# Designing an antibody Fv against a thioredoxin-like protein

The target is a thioredoxin-like fold domain-containing protein from Cyanophyceae: MDTLNIEIIGLNTESRRLLENNVCTAVAKLGVPAKVNCNSDLGEINRRRLRCTPALIVNGQIICQGKILASKQIQSLLLESIG

The starting antibody, heavy and light variable domains, numbered sequentially along each chain: VH: EVQLVQSGPELKKPGASVKVSCKASGYTFTNSVINWVRQAPGQGLEWMGWILIASGALTYADDFKGRFVFSLDTSVSTAYLQISSLKAEDTAVYYCERRSRSSNWGQGTLVTVSS VL: DIQVTQSPSSLSASVGDRVTITCITSTDVLTMLNWYQQKPGKVPKLLISGASNLQPGVPSRFSGSGSGTDFTLTISSLQPEDVATYYCLQSWSLLSTFGQGTKVEIK

Predicted structure:
Amino acid sequence: MDTLNIEIIGLNTESRRLLENNVCTAVAKLGVPAKVNCNSDLGEINRRRLRCTPALIVNGQIICQGKILASKQIQSLLLESIG
Amino acid sequence: EVQLVQSGPELKKPGASVKVSCKASGYTFTNSVINWVRQAPGQGLEWMGWILIASGALTYADDFKGRFVFSLDTSVSTAYLQISSLKAEDTAVYYCERRSRSSNWGQGTLVTVSS
Amino acid sequence: DIQVTQSPSSLSASVGDRVTITCITSTDVLTMLNWYQQKPGKVPKLLISGASNLQPGVPSRFSGSGSGTDFTLTISSLQPEDVATYYCLQSWSLLSTFGQGTKVEIK
Repeated sequence: MDTLNIEIIGLNTESRRLLENNVCTAVAKLGVPAKVNCNSDLGEINRRRLRCTPALIVNGQIICQGKILASKQIQSLLLESIG
Repeated sequence: EVQLVQSGPELKKPGASVKVSCKASGYTFTNSVINWVRQAPGQGLEWMGWILIASGALTYADDFKGRFVFSLDTSVSTAYLQISSLKAEDTAVYYCERRSRSSNWGQGTLVTVSS
Repeated sequence: DIQVTQSPSSLSASVGDRVTITCITSTDVLTMLNWYQQKPGKVPKLLISGASNLQPGVPSRFSGSGSGTDFTLTISSLQPEDVATYYCLQSWSLLSTFGQGTKVEIK
């Protein structure tokens, strides 16, 4: 299976860390190979034209912005990104 | 070309079991999710659940917990739906669907359960 | 379970008419809603993903809109080949839920 490339972009806040934890939980529950990278670079927000943070990006596609999704919702979004 | 080819129609008696196959080709089978969908005669679509091929992780919709089992044989790129203790209400067409950025459907398998 | 209520259950319209089909979900599903077409005797086909993303090869007269709980499929100018049952599907939770379907016929 191709490794999922997951990026979490935003300042190192409690909200971003909660999203990180929920992403890692989702990856573990699905049992999929994934690289999870967190990025606090404000320049990246502008380059990607993000409107809100934290942002969740899977295989280069912005999946959500400014929301802290629960693990089950992230699992559902990751399933949509496979293939 | 992506194809999902399902096993042929089945005629069964109540209490029997059936195993529907869904053979995939034209893509990397282990890089996919297979969804199962039921359609009773003259009725709408019902989502039964999914199985993630790479890990075997799966979920069933509540109405399909128990007698319905998803399984895989990755050596032949095939997903299976097994239904045990068949009831007349299980009479339906059963579809497998590969869900990704696009959507690919098998041709459907009619399972008829009749006394 | 997330309930999906689709309306109308059926409709009859003339060639060239604008047709609107709606889906309402019991909870916010963001844009995690797909539209499928099933022509008589055929397997279902994905038309629109993510509420508004038209699939390759689908005629531009089809469009989708909405987010949250209220979603619309529009056929701007109904054609004879559009006779089918249309289904919406939410995939916000780990389980998907189909609407009950809308049967579209030509008068």

Every structure here is computed, and every verdict on binding comes from a structure prediction model's own score for the modelled interface, not from an experiment.

## The target's Leu30 edge and its Gln75 helix

What happens if heavy Ser32 to Gly, in the first heavy loop (CDR-H1), is combined with light Leu94 to Arg, in the third light loop (CDR-L3)? In the starting design, which is the first template, heavy Ser32 only grazes the target's Ile82, while light Leu94 packs against Lys72, Gln75 and Ser76 on a target helix. The new design is a far poorer predicted binder, and the template stays. The model gives no placement reliable enough to read new contacts from. One likely problem is charge, since Arg94 would bring a positive group close to the target's Lys72.

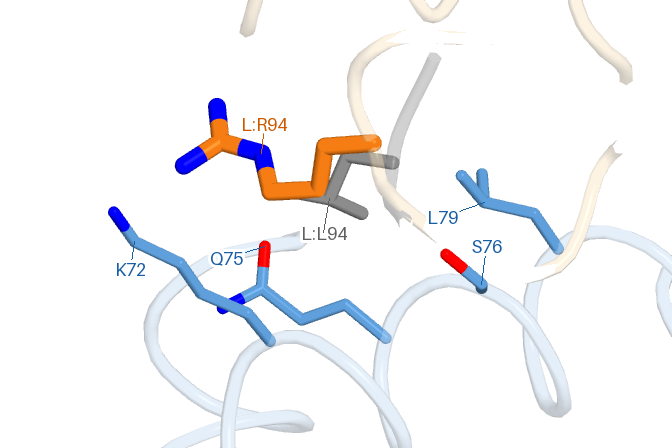
Light Leu94 to Arg, with the old side chain gray, the new one orange and the target's Lys72, Gln75, Ser76 and Leu79 blue. These views use one predicted model apiece and draw its polar contacts as dashes; a bond that most other predictions lack is treated as absent in the text.

Can heavy Ser55 to His, in the second heavy loop (CDR-H2), work alongside light Met32 to Asp, in the first light loop (CDR-L1)? The Ser55 side chain hydrogen-bonds to the backbone of the target's Leu30 and sits against Gly31. Met32 packs on Leu77 and Glu80. This pair is predicted to bind far worse, so the template is unchanged. Again no trustworthy arrangement emerges. Asp32 would put a negative charge beside the target's Glu80, which probably hurts, though His55 may contribute too.

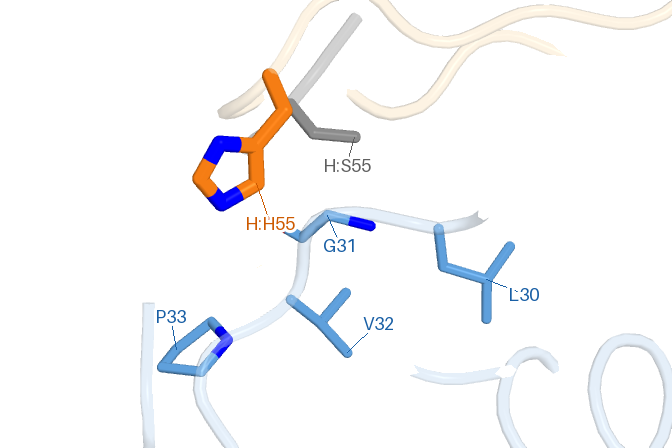
Heavy Ser55 to His, laid onto the earlier design's pose, with the target's Leu30, Gly31, Val32 and Pro33.

How does the same loop take two mutations at once, heavy Ser55 to Ile and heavy Ala57 to Asp? Ser55 makes the hydrogen bond just described, and Ala57 packs on the target's Leu30. The result is a far poorer predicted binder, and the template holds. The model cannot settle on a dependable interface. A plausible reading is that Ile55 cannot replace the serine's side-chain hydrogen bond, while Asp57 sets a charge against greasy Leu30.

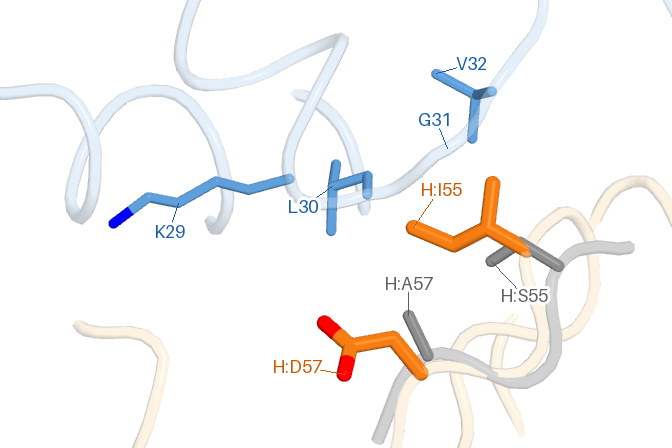
Heavy Ser55 to Ile and Ala57 to Asp, laid onto the earlier design's pose, with the target's Lys29, Leu30, Gly31 and Val32.

Would an aromatic ring do better at light 94? This design joins light Leu94 to Phe with heavy Arg101 to Ala, in the third heavy loop (CDR-H3). Leu94 rests on Lys72, Gln75 and Ser76, and Arg101 is at most lightly in contact with the target's Glu80. It too is predicted to bind far worse, leaving the template in place. With no reliable pose, the contacts cannot explain why. Phe94 may be too bulky for the space leucine fills, but the loss of Arg101 is not separated from it.

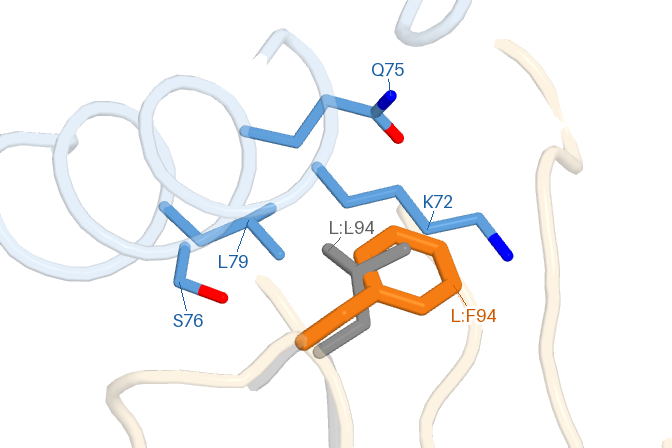
Light Leu94 to Phe, with the target's Lys72, Gln75, Ser76 and Leu79.

## Glu80 and the target's C-terminal end

What do heavy Ser100 to Gly, in CDR-H3, and light Ser91 to Pro, in CDR-L3, do together? Ser100 just brushes the target's Ile82, and the backbone of Ser91 hydrogen-bonds to Ser76. This design is a better predicted binder and becomes the new template. Pro91 gives up that hydrogen bond and packs on Glu80 instead, while Gly100 lies lightly near Leu79, Glu80 and Ile82. Nearby, heavy Arg101 now shares a backbone-to-backbone hydrogen bond with Glu80 and packs on Ser81, and heavy Asn31 reaches Met1, although heavy Leu52 lets go of Ile82. The firmer hold of Arg101 may explain the gain, but which mutation brings it about is unresolved.

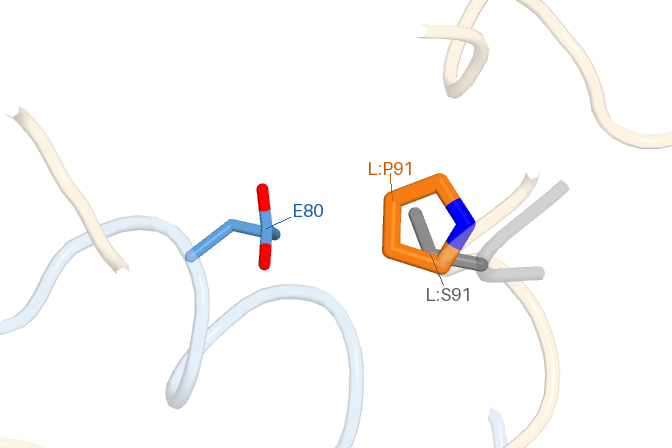
Light Ser91 to Pro, with the target's Glu80.

How much does the new template rely on the Arg101 side chain? Heavy Arg101 to Gly is tried with light Leu30 to Val, in CDR-L1. Arg101 has backbone-to-backbone hydrogen bonds with Glu80 and Ile82 and packs on Ser81 and Gly83; light Leu30 packs on the target's Lys67. The design is predicted to bind far worse, and the template remains. Gly101 keeps only faint contact with Glu80, Ile82 and Gly83, and Val30 finds no lasting partner. Glycine has no side chain to pack with, which probably matters, though the light-chain mutation may share the blame.

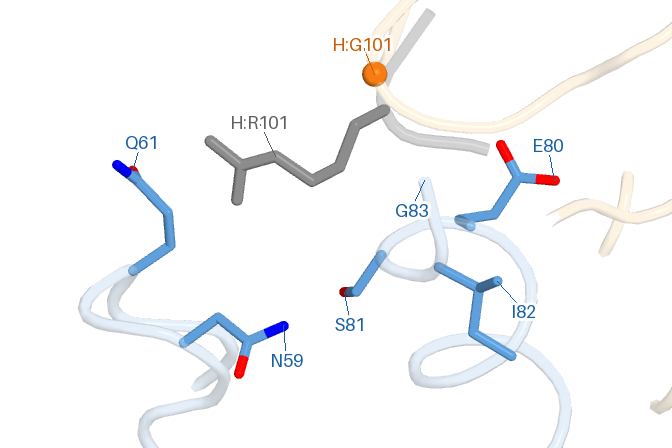
Heavy Arg101 to Gly, with the target's Asn59, Gln61, Glu80, Ser81, Ile82 and Gly83.

Can lysine stand in for that arginine? Heavy Arg101 to Lys comes with heavy Val33 to Phe, in CDR-H1, where valine packs on the target's Leu79 and Ile82. The prediction is level with the template, which is therefore kept. Lys101 still packs on Ser81 and Gly83 and retains the backbone hydrogen bond with Ile82, but not the one with Glu80. Phe33 stays on Leu79 and loses Ile82. Both replacements preserve the general character of the originals, one long and positive, the other greasy, and that may be why little changes.

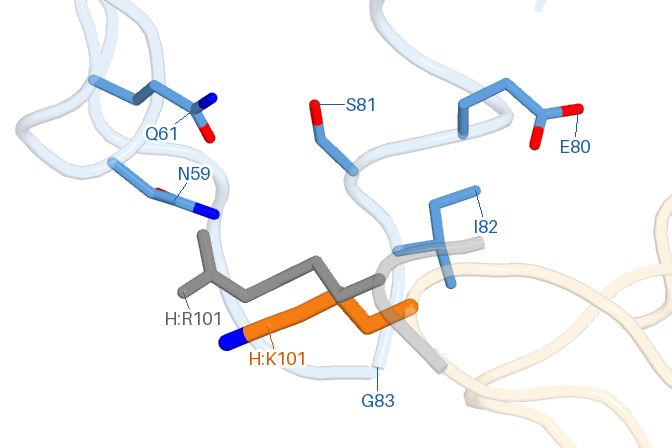
Heavy Arg101 to Lys, with the target's Asn59, Gln61, Glu80, Ser81, Ile82 and Gly83.

And if position 101 becomes aromatic? Heavy Arg101 to Phe is paired with light Leu94 to Phe. Arg101 holds the target's C-terminal end as before, and Leu94 packs on Lys72, Gln75 and Ser76, with its backbone hydrogen-bonded to Ser76. This is a far poorer predicted binder; the template stands. No credible pose is available for comparison. Phe101 lacks the positive charge that suits a site beside Glu80, a likely handicap, but Phe94 could be equally responsible.

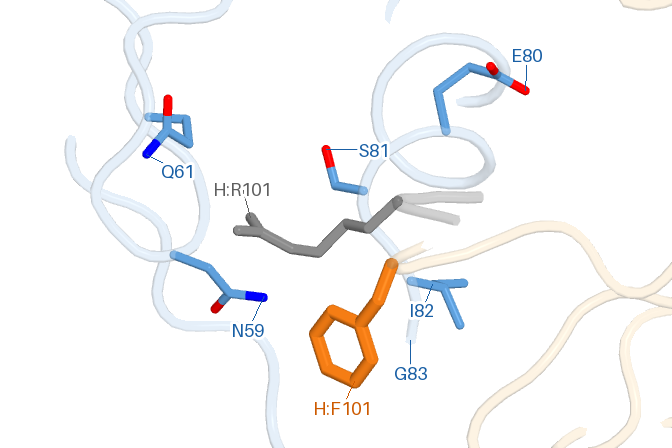
Heavy Arg101 to Phe, laid onto the earlier design's pose, with the target's Asn59, Gln61, Glu80, Ser81, Ile82 and Gly83.

## Between Leu30 and Ile82

Do heavy Ser55 to Ile and light Leu94 to Phe fare differently as a pair? Ser55 hydrogen-bonds through its side chain to the backbone of Leu30 and touches Gly31, and Leu94 has the contacts just listed. The pair is predicted to bind far worse, and the template is retained. This time there is a pose to inspect. Ile55 packs on Leu30 without the hydrogen bond; Phe94 keeps Lys72, Gln75 and its backbone bond to Ser76. Light Asn34 gains a hydrogen bond to Glu80, while heavy Asn31 stops packing on Asp2 and heavy Ala54 leaves Met1. The missing serine hydrogen bond is a reasonable suspect.

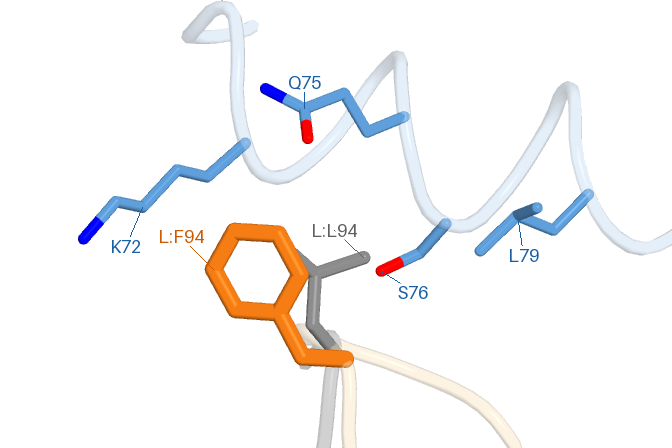
Light Leu94 to Phe, with the target's Lys72, Gln75, Ser76 and Leu79.

Does a larger greasy side chain help in CDR-H2? Heavy Leu52 to Phe is joined by heavy Ser32 to Glu. Leu52 packs on the target's Leu30 and Val32, and Ser32 grazes Ile82. The design is a far poorer predicted binder, so the template does not move. Yet Phe52 touches more, adding Leu79 and Ile82, and Glu32 lies lightly near Ile82 and Gly83. Light Asn34 also bonds to Glu80, and light Trp92 packs on Leu69. Against that, heavy Asn31 loses its hydrogen bond and packing with Asp2, and heavy Val33 loses Ile82. The bulk of Phe52 may crowd its neighbors, though Glu32 cannot be excluded.

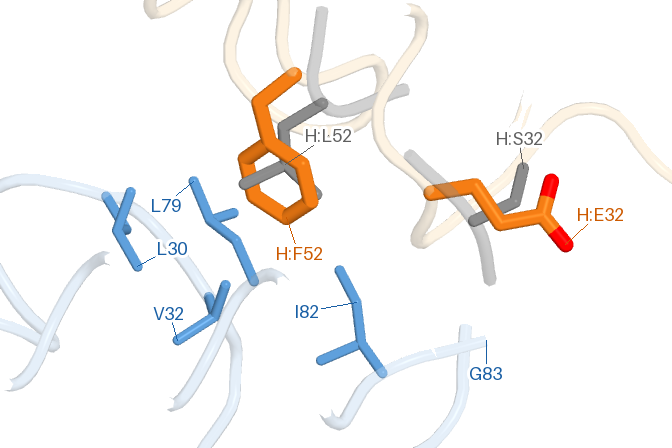
Heavy Leu52 to Phe and Ser32 to Glu, with the target's Leu30, Val32, Leu79, Ile82 and Gly83.

What if position 52 carries a charge instead? Heavy Leu52 to Asp is combined with heavy Arg101 to Gln. Leu52 lies on Leu30 and Val32, and Arg101 grips the Glu80 to Gly83 stretch. The prediction is far worse binding, and the template survives. The model offers no interface worth interpreting. A charged aspartate is a poor match for two greasy target residues, which is the simplest explanation, but Gln101 also removes a positive charge.

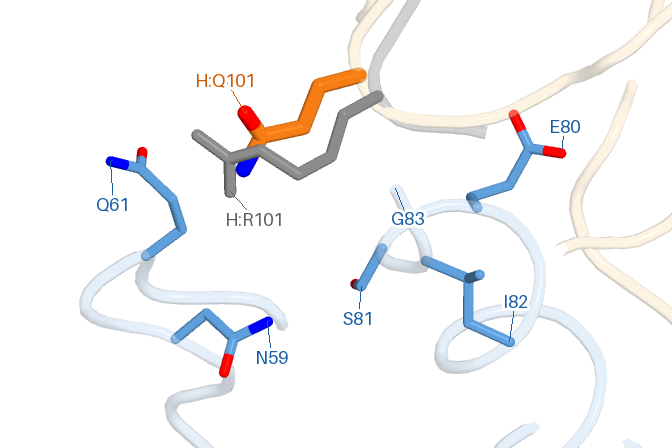
Heavy Arg101 to Gln, laid onto the earlier design's pose, with the target's Asn59, Gln61, Glu80, Ser81, Ile82 and Gly83.

Is isoleucine close enough to leucine at light 94? Light Leu94 to Ile arrives with heavy Arg98 to Trp, in CDR-H3. Leu94 packs on Lys72, Gln75 and Ser76 and bonds to Ser76 through its backbone; Arg98 is only marginally near the target's Gly83. This is again a far poorer predicted binder, and the template is kept. Ile94 holds on to Lys72, Gln75 and the backbone bond, whereas Trp98 has no stable contact. Heavy Asn31 loses Asp2 and heavy Val33 loses Ile82. These losses fit a weaker interface, but they do not show which mutation causes them.

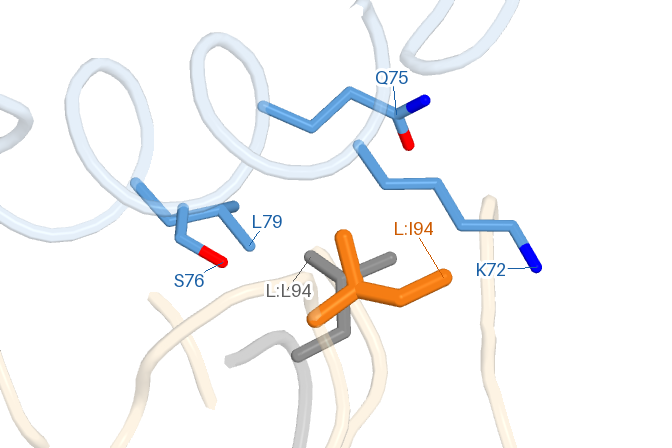
Light Leu94 to Ile, with the target's Lys72, Gln75, Ser76 and Leu79.

## The target's Met1, Val32 and Pro33

What does a tyrosine do at the edge of CDR-H2? Heavy Ala54 to Tyr is made with light Leu95 to Glu, in CDR-L3. Ala54 packs on the target's Met1, and Leu95 has no steady contact. The design is predicted to bind better and becomes the template. Tyr54 packs on Met1, Val32 and Pro33, while Glu95 still meets nothing on the target; the backbone hydrogen bond from light Ser93 to Ser76 disappears. The broad aromatic side chain probably helps by covering more greasy surface, although the part played by Glu95 is untested.

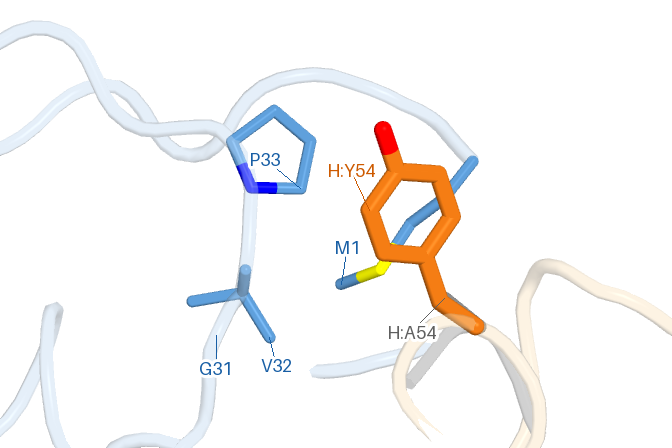
Heavy Ala54 to Tyr, with the target's Met1, Gly31, Val32 and Pro33.

Can arginine replace that tyrosine if its neighbor changes too? The mutations are heavy Tyr54 to Arg and heavy Ser55 to Val. Tyr54 covers Met1, Val32 and Pro33; Ser55 hydrogen-bonds to the backbone of Leu30 and packs on Gly31. The outcome is a far poorer predicted binder, and the template stays put. Arg54 keeps Met1 and Pro33 and hydrogen-bonds to the backbone of Gly31, but Val55 touches only Gly31. Elsewhere, heavy Leu52 trades Val32 for Leu79, heavy Ala57 loses Leu30 and heavy Arg99 loses its packing on Leu79, while light Asn34 bonds to Glu80 and light Ser93 to Ser76. Valine cannot make the serine's side-chain hydrogen bond, a probable part of the cost.

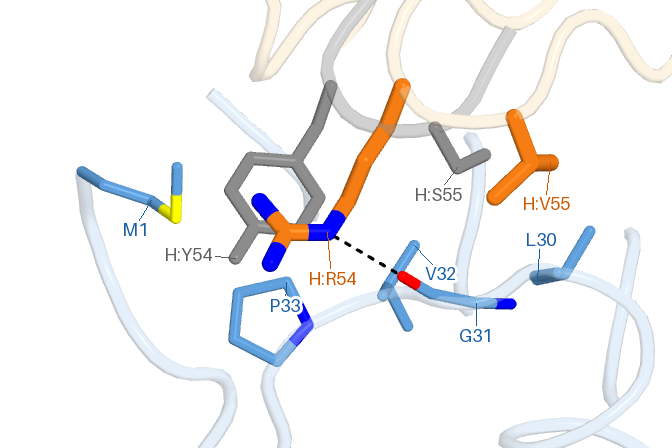
Heavy Tyr54 to Arg and Ser55 to Val, with the target's Met1, Leu30, Gly31, Val32 and Pro33.

What if Ser55 is left alone, and heavy Tyr54 to Arg is paired with heavy Arg101 to Lys? Tyr54 makes its three contacts, and Arg101 bonds backbone to backbone with Glu80 and Ile82 while packing on Ser81, Ile82 and Gly83. The design is predicted to bind worse, and the template is not replaced. Lys101 reproduces every contact of the arginine, whereas Arg54 packs on Met1 and Pro33 but not Val32. That points toward the loss of the aromatic ring at 54, without proving it.

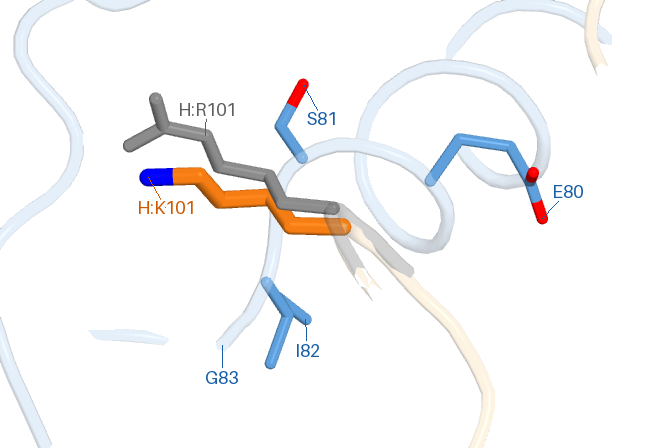
Heavy Arg101 to Lys, with the target's Glu80, Ser81, Ile82 and Gly83.

## Around Glu80 and Gly83

What becomes of the contacts with Glu80 when heavy Arg99 to Asn, in CDR-H3, meets light Pro91 to Asn? Arg99 packs on Leu79 and forms a salt bridge with Glu80, on which Pro91 also packs. This design is a far poorer predicted binder, and the template carries on. The antibody is now modelled in a different position: Asn91 packs on and hydrogen-bonds to Lys29, including its backbone, and Asn99 comes only loosely near Ala28. Uncharged asparagine cannot rebuild the salt bridge, which may be why the original placement is lost.

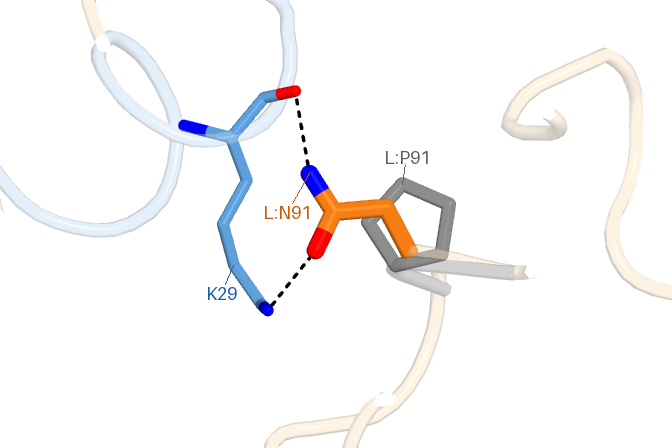
Light Pro91 to Asn, with the old binder laid onto the new pose and the target's Lys29.

Do two residues at the fringe matter? Heavy Ser32 to Leu and heavy Arg98 to Thr replace side chains that only skim Ile82 and Gly83 respectively. The design is predicted to bind worse, and the template is unchanged. Neither Leu32 nor Thr98 has a steady contact. Heavy Arg99 now packs on Glu80, but heavy Arg101 loses its backbone hydrogen bonds with Glu80 and Ile82 and its packing on Ser81. Those losses fit the poorer prediction; how the mutations cause them is unclear.

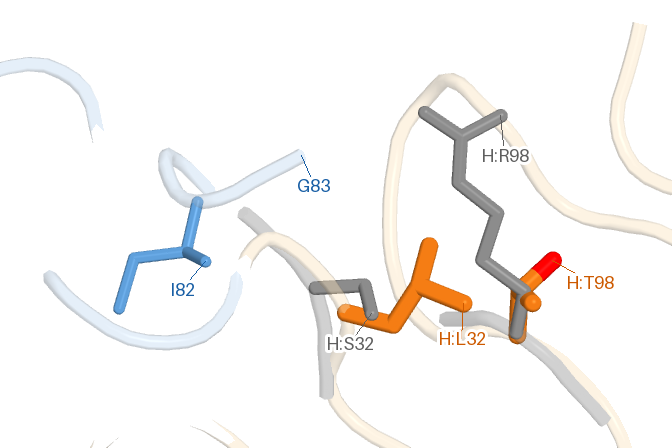
Heavy Ser32 to Leu and Arg98 to Thr, with the target's Ile82 and Gly83.

## The best design and what this target wants

Which design comes out best overall? It is the one that adds heavy Ala54 to Tyr and light Leu95 to Glu to the earlier heavy Ser100 to Gly and light Ser91 to Pro. It is a far better predicted binder than the starting antibody: VH: EVQLVQSGPELKKPGASVKVSCKASGYTFTNSVINWVRQAPGQGLEWMGWILIYSGALTYADDFKGRFVFSLDTSVSTAYLQISSLKAEDTAVYYCERRGRSSNWGQGTLVTVSS VL: DIQVTQSPSSLSASVGDRVTITCITSTDVLTMLNWYQQKPGKVPKLLISGASNLQPGVPSRFSGSGSGTDFTLTISSLQPEDVATYYCLQPWSLESTFGQGTKVEIK

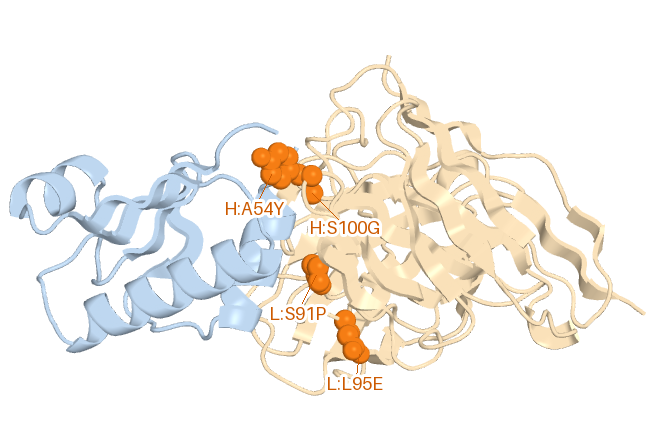
The whole final complex, with the target pale blue, the binder pale orange and the side chains that differ from the start shown as orange spheres.

What do the predictions favor in a binder for this target? At heavy 54, they favor a broad aromatic side chain over Met1, Val32 and Pro33; arginine there goes with poorer results, always alongside a second mutation. Next to it, heavy 55 favors a small serine able to hydrogen-bond to the backbone of Leu30, as His, Ile and Val all appear in far poorer designs. Heavy 52 favors leucine against Leu30 and Val32, with both bulkier Phe and charged Asp doing badly in pairs.

Around Glu80, the predictions favor positive charge from the heavy chain. Arg99 supplies a salt bridge, and Arg101 holds the target's C-terminal end. Lysine at 101 is tolerated in one pair, while Ala, Gly, Phe and Gln all sit in far poorer ones. On the light chain, proline at 91 suits packing on Glu80, and an acidic residue at 32 is best avoided there.

At light 94, leucine is favored against Lys72, Gln75 and Ser76; Arg, Phe and Ile all accompany far worse predictions. Because every design changes two positions at once, these are preferences to test one mutation at a time, not settled rules.